# Fitting a minibinder to a hemicentin-2-like protein

How can a helical protein hold on to a row of β-strands? This site on a hemicentin-2-like protein from Anguilla mixes aromatic and aliphatic side chains with polar loops, so a binder must cover greasy surface without stranding groups that need hydrogen bonds. The structures and outcomes here all come from computer prediction, and binding has not been measured.

Target: MYTGERVTLSCGFGGDPAGWEYLWYKDPLRHDVPNTDSSRTDGSSFTISSAALAHSGEYRCRAARGRKPFYSDYSDPLTLRMSVLPQTYLFVQSGLTDVFPTETVTLRCVIQGSSTEWKYKWYRDGRELPVDKANSSSVNGDTYTILSADQSHAGLYTCRGELTRRASVHSLIGSSAALTIRALPQAVVSLDEGWMGVFITKGTLAMRCELQETERKSH

Starting minibinder, 65 residues: QSAMERLERRFMEFERNLMKAYAAVVERNGGDDEAVYEFYQKLMRIFEEQYAEYERERRELLRRQ

Each design makes substitutions in the template, the best binder so far, and is compared with it. Residues belong to the binder unless identified as the target's.

## L43I

L43, in helix 2, grazes target F91 and V110. For binding, is L43I an upgrade or a downgrade?

Prediction: A large downgrade. No reliable binding pose emerges. Isoleucine branches next to the backbone, which may suit this helical position less well.

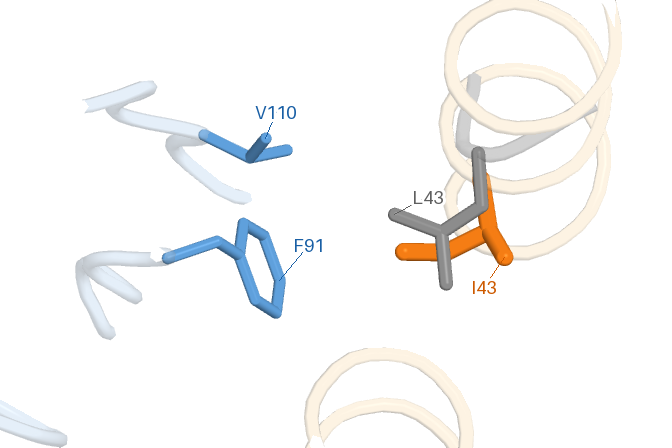
L43I near target F91 and V110, with the old side chain gray, the new one orange and target residues blue. Each close-up shows one of several predicted models, with close polar atoms joined by dashes; the text follows the consensus of the predictions, so the two can differ.

## F14H+N17Q

In helix 1, F14 lies against target F91 and Q93. N17 touches target F91 and hydrogen-bonds to the backbone of target V92 and G95. Is binding lower or higher after F14H+N17Q?

Prediction: Lower. The binder's placement becomes uncertain. Histidine is more polar than phenylalanine and glutamine may overreach the backbone, so either could be responsible.

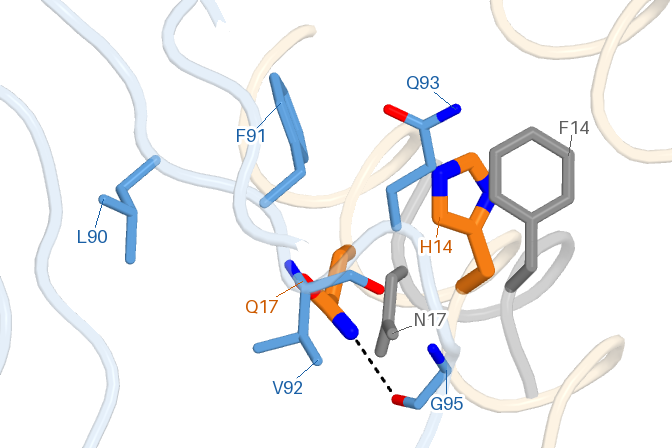
F14H+N17Q near target F91, V92, Q93 and G95.

## Y22F+V25A

In helix 1, Y22 has no lasting target contact, while V25 rests on target Y89. Is Y22F+V25A going to bind worse?

Prediction: No, much better, and this becomes the template. A25 still meets target Y89, F22 stays off the interface, and R9 gains contact with target L96. Alanine may fit the ring more closely and favor the helix, but neither substitution can be credited alone.

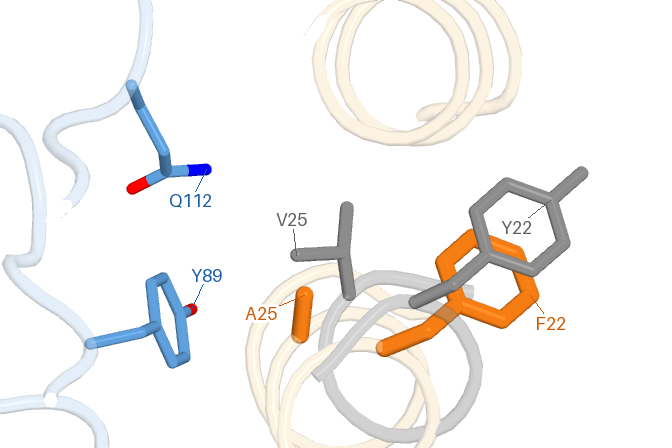
Y22F+V25A near target Y89 and Q112.

## F39Y+K42Y

In helix 2, F39 covers target Y89, V110 and Q112. K42 lies along target V110 and hydrogen-bonds to the backbone of target I111 and G113. Would binding suffer with F39Y+K42Y?

Prediction: Yes, severely. The model finds no dependable arrangement. The added hydroxyl at 39 may crowd the interface, or lysine's flexible hydrogen-bond donor may be missed.

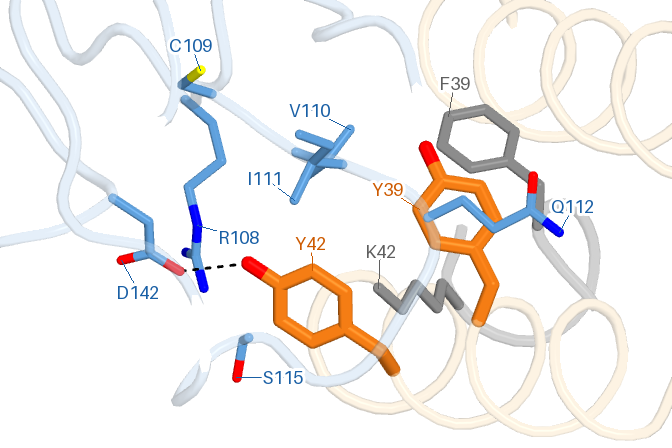
F39Y+K42Y near target V110, I111 and Q112.

## L43I with Y22F+V25A

In the current template, L43 sits against target V110. Would you expect L43I to destabilize this complex?

Prediction: Yes, greatly. I43 makes no lasting target contact. With the same outcome in both backgrounds, leucine's shape seems to matter beyond its hydrophobicity.

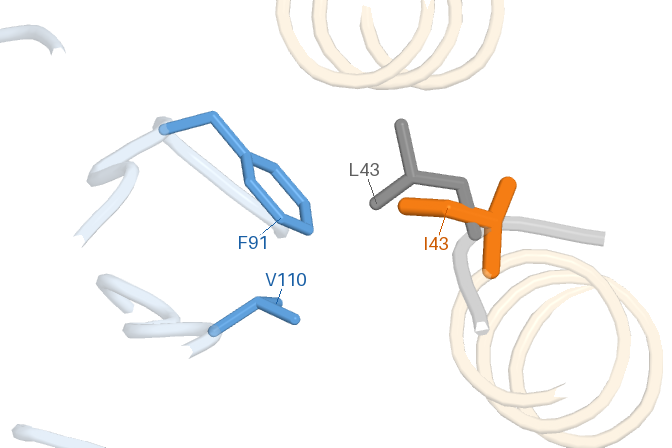
L43I near target F91 and V110.

## A3P

A3, early in helix 1, has no regular contact with the target. Does A3P improve binding over the template?

Prediction: No, binding declines sharply. P3 also stays clear of the target, yet F39 loses contact with target Q112. Proline may disturb the start of the helix, though the contacts do not explain so large an effect.

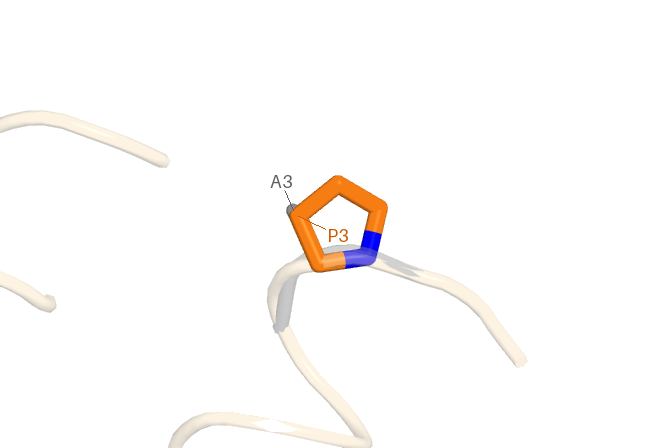
A3P, with the old binder laid onto the new pose and no target residue near enough to draw.

## S2P+K42R

S2, in the opening loop, makes no stable target contact. K42 engages target V110 and the backbone of target I111 and G113. Is S2P+K42R an upgrade or a downgrade for binding?

Prediction: A major downgrade. R42 keeps lysine's contacts and P2 adds none, so the contacts leave the decline unexplained.

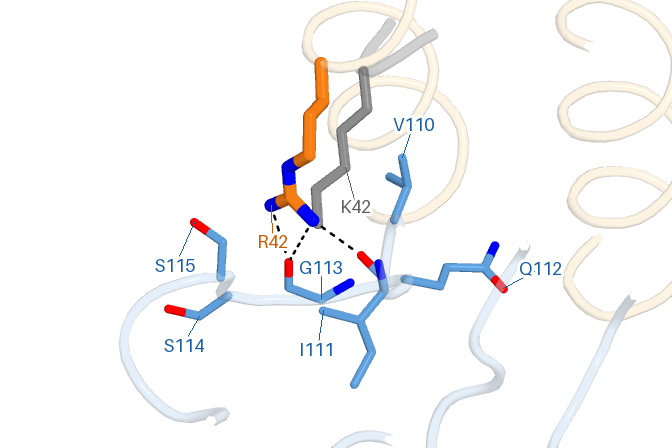
K42R near target V110, I111 and G113.

## L18R

L18, in helix 1, presses against target F91. Is binding lower or higher after L18R?

Prediction: Much lower. The binder has no well-defined position. Arginine probably forces a charge into a spot suited to nonpolar packing.

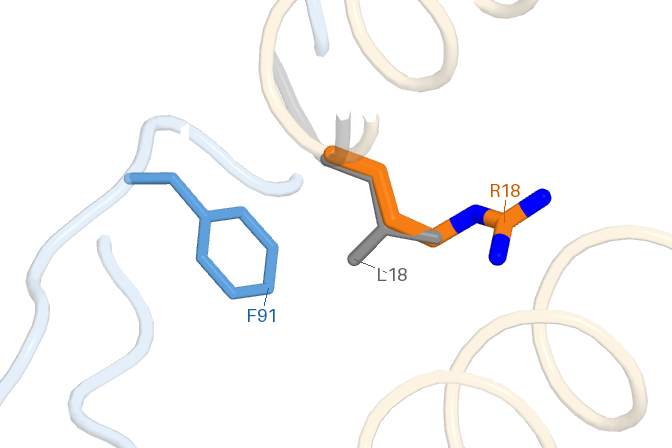
L18R, laid onto the earlier pose, near target F91.

## E13D+E38D

E13, in helix 1, lies over target G95 and L96, and E38, in helix 2, brushes target G113. Is E13D+E38D going to bind worse?

Prediction: Yes, far worse. D13 retains the contacts and D38 hydrogen-bonds to the backbone of target G113, but F39 loses target Q112. Aspartate's poor helix-forming tendency may outweigh the new bond.

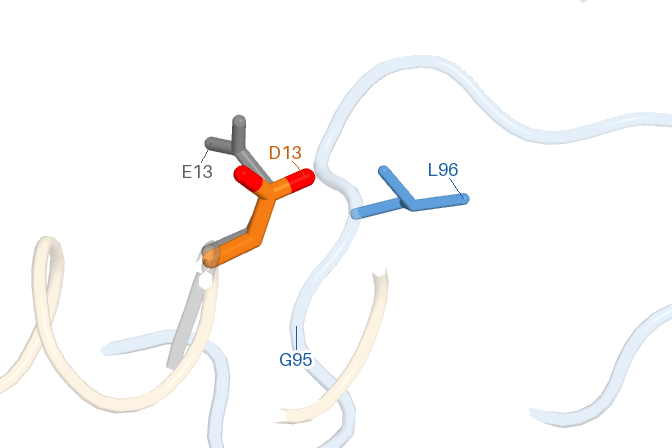
E13D near target G95 and L96.

## A21L+A25R

In helix 1, A21 lightly touches target Y89 and F91, and A25 rests on target Y89. Would binding suffer with A21L+A25R?

Prediction: Yes, heavily. No convincing complex forms. One or both larger side chains may hold the helix away from the aromatic rings.

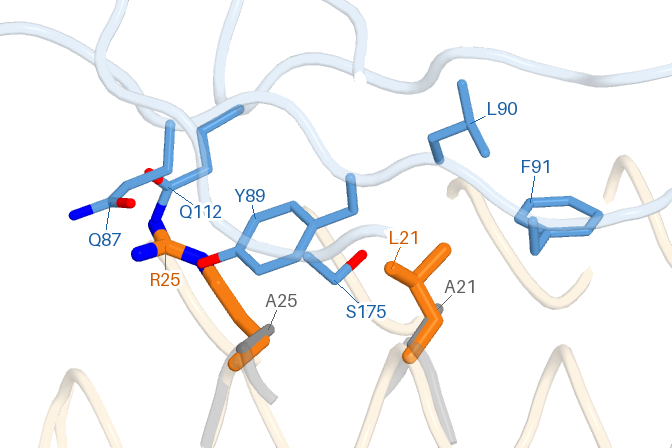
A21L+A25R, laid onto the earlier pose, near target Y89 and F91.

## R6E+E13L

R6, in helix 1, touches target L96 and forms a salt bridge with target E103. E13 covers target G95 and L96. Would you expect R6E+E13L to destabilize the complex?

Prediction: No, stability stays about the same, and the template is unchanged. L13 keeps glutamate's contacts, while E6 only skims target L96. R10 now pairs with target E103, perhaps compensating for the lost bridge.

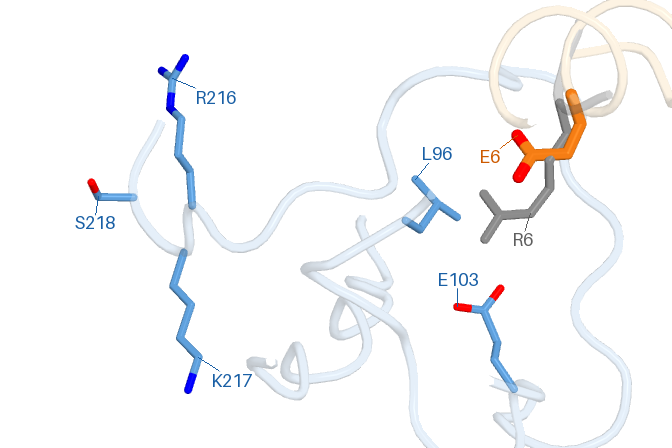
R6E near target L96 and E103.

## E13Q+A25E

E13 contacts target G95 and L96, while A25 faces target Y89. Does E13Q+A25E improve binding over the template?

Prediction: No, binding falls steeply. E25 touches and hydrogen-bonds to target Y89, but the pose shifts. Q13 keeps only target G95, and R9 loses target L96. A21 now rests on target Y89, and A35 gains a backbone hydrogen bond with target Q112. Accommodating glutamate may displace the binder, though Q13 could contribute.

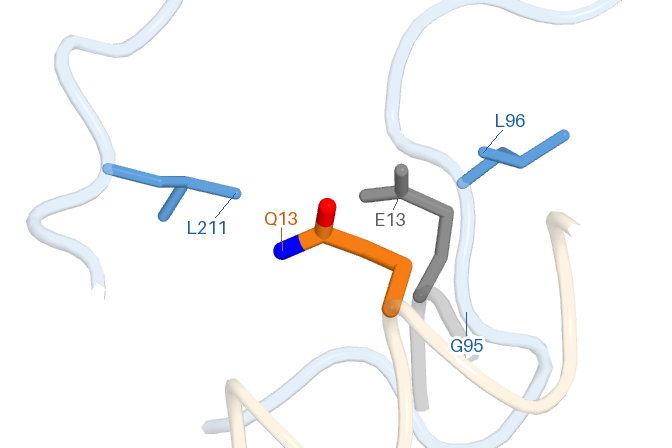
E13Q near target G95 and L96.

## N17M

N17 touches target F91 while hydrogen-bonding to the backbone of target V92 and G95. For binding, is N17M an upgrade or a downgrade?

Prediction: A steep downgrade. The model cannot place the binder reliably. Methionine lacks asparagine's amide and probably leaves those backbone groups without a partner.

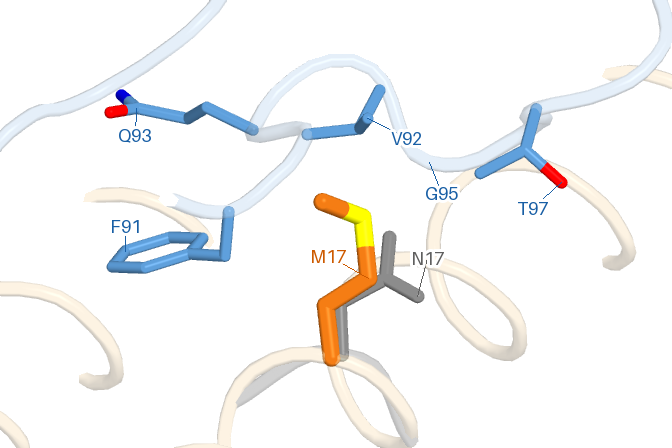
N17M, laid onto the earlier pose, near target F91, V92 and G95.

## E13G

E13 lies across the target loop at G95 and L96. Is binding lower or higher after E13G?

Prediction: Higher, and E13G joins the template. G13 only brushes target G95, and R9 loses target L96, so added contact cannot explain the gain. Removing glutamate may relieve crowding or the cost of burying a charge.

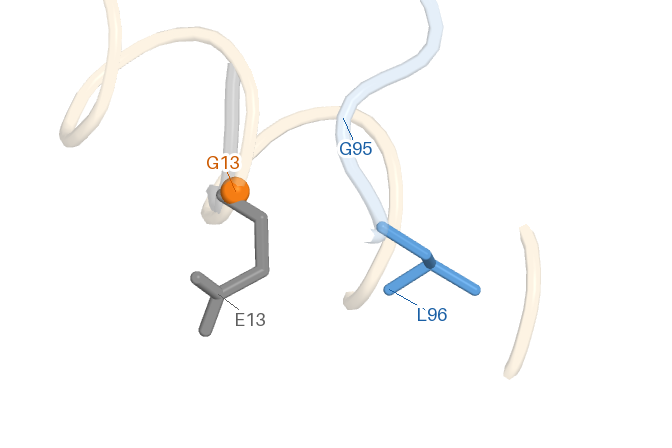
E13G near target G95 and L96.

## F39T

The ring of F39 spans target Y89, V110 and Q112. Is F39T going to bind worse?

Prediction: Yes, much worse. T39 reaches only target Y89. Although L43 gains contact with target F91, threonine appears too small to replace the ring.

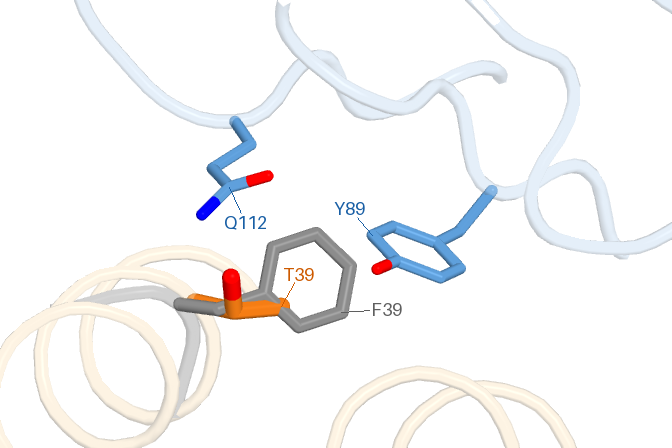
F39T near target Y89 and Q112, with the old binder laid onto the new pose.

## R10A+N17R

R10, in helix 1, leans on target L96. N17 meets target F91 and the backbone of target V92 and G95. Would binding suffer with R10A+N17R?

Prediction: Yes, badly. The binding geometry becomes uncertain. Arginine may be too long to reproduce asparagine's hydrogen bonds, and shortening R10 may add to the loss.

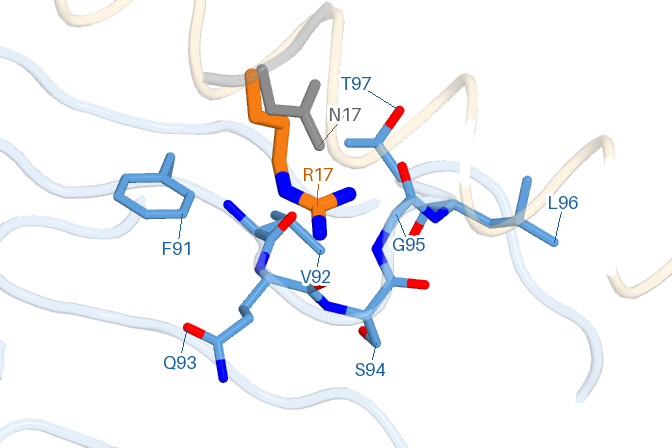
N17R, laid onto the earlier pose, near target F91, V92 and G95.

## N17F

N17 sits beside target F91, bonded to the backbone of target V92 and G95. Would you expect N17F to destabilize the complex?

Prediction: Yes, strongly. No trustworthy pose results. Every replacement tried here is larger than asparagine, suggesting that both compact size and hydrogen bonding matter.

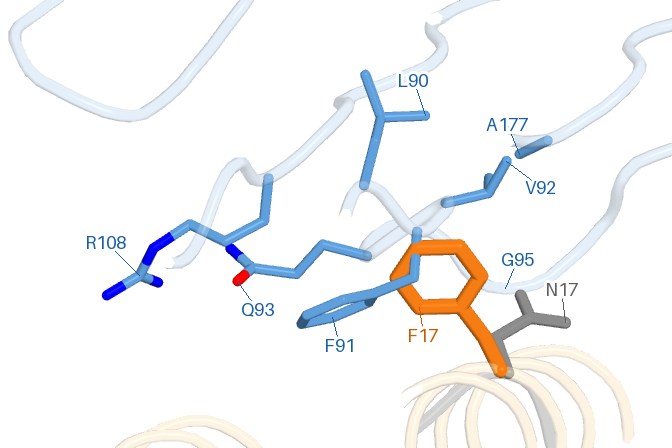
N17F, laid onto the earlier pose, near target F91, V92 and G95.

## G13S

G13 makes only glancing contact with target G95. Does G13S improve binding over the template?

Prediction: No, binding is on a par, so glycine stays. S13 contacts target G95 and L96, and Q50 gains a hydrogen bond to the backbone of target Q93. Small, uncharged serine seems to fit without adding a net benefit.

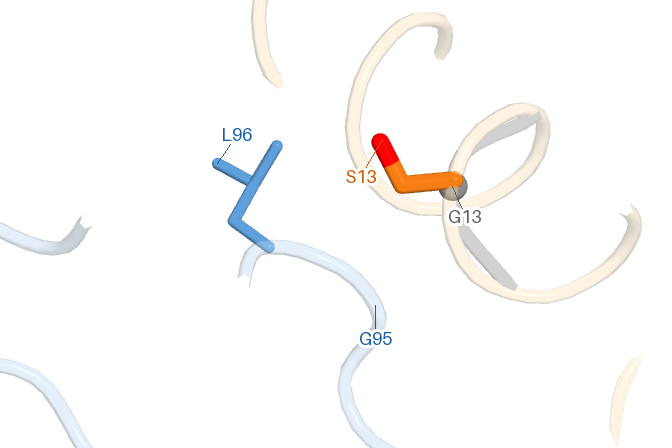
G13S near target G95 and L96.

## The resulting binder

The best design carries E13G+Y22F+V25A. It has a confidently modelled interface and is predicted to bind far better than the starting design.

Final sequence: QSAMERLERRFMGFERNLMKAFAAAVERNGGDDEAVYEFYQKLMRIFEEQYAEYERERRELLRRQ

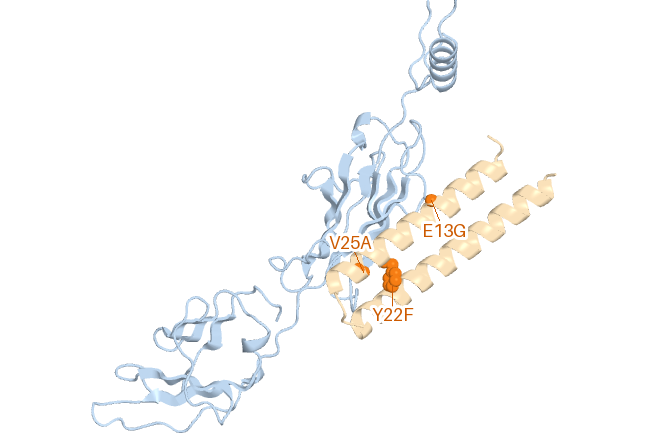
The final complex, with the target pale blue, the binder pale orange and side chains that differ from the start as orange spheres.

## What does this target want from a binder?

The predictions favor a close nonpolar fit over the strands: F14 and L18 on target F91, phenylalanine at 39 across target Y89, V110 and Q112, and leucine at 43 against target V110. I46, never varied, adds contact with target F91 and R108.

They also favor polar groups that reach the target's backbone, above all asparagine at 17 for target V92 and G95. K42 does similar work at target I111 and G113, though it was changed only in pairs. The salt bridge to target E103 appears able to come from either R6 or R10.

Small side chains are favored beside the target's loop and aromatic rings: glycine or serine at 13 and, on evidence from paired substitutions, alanine at 21 and 25. The predictions argue against enlarging N17, putting a charge at 18, shrinking F39, using isoleucine at 43 or placing proline near the N-terminus. An extra hydrogen bond does not by itself mean better predicted binding.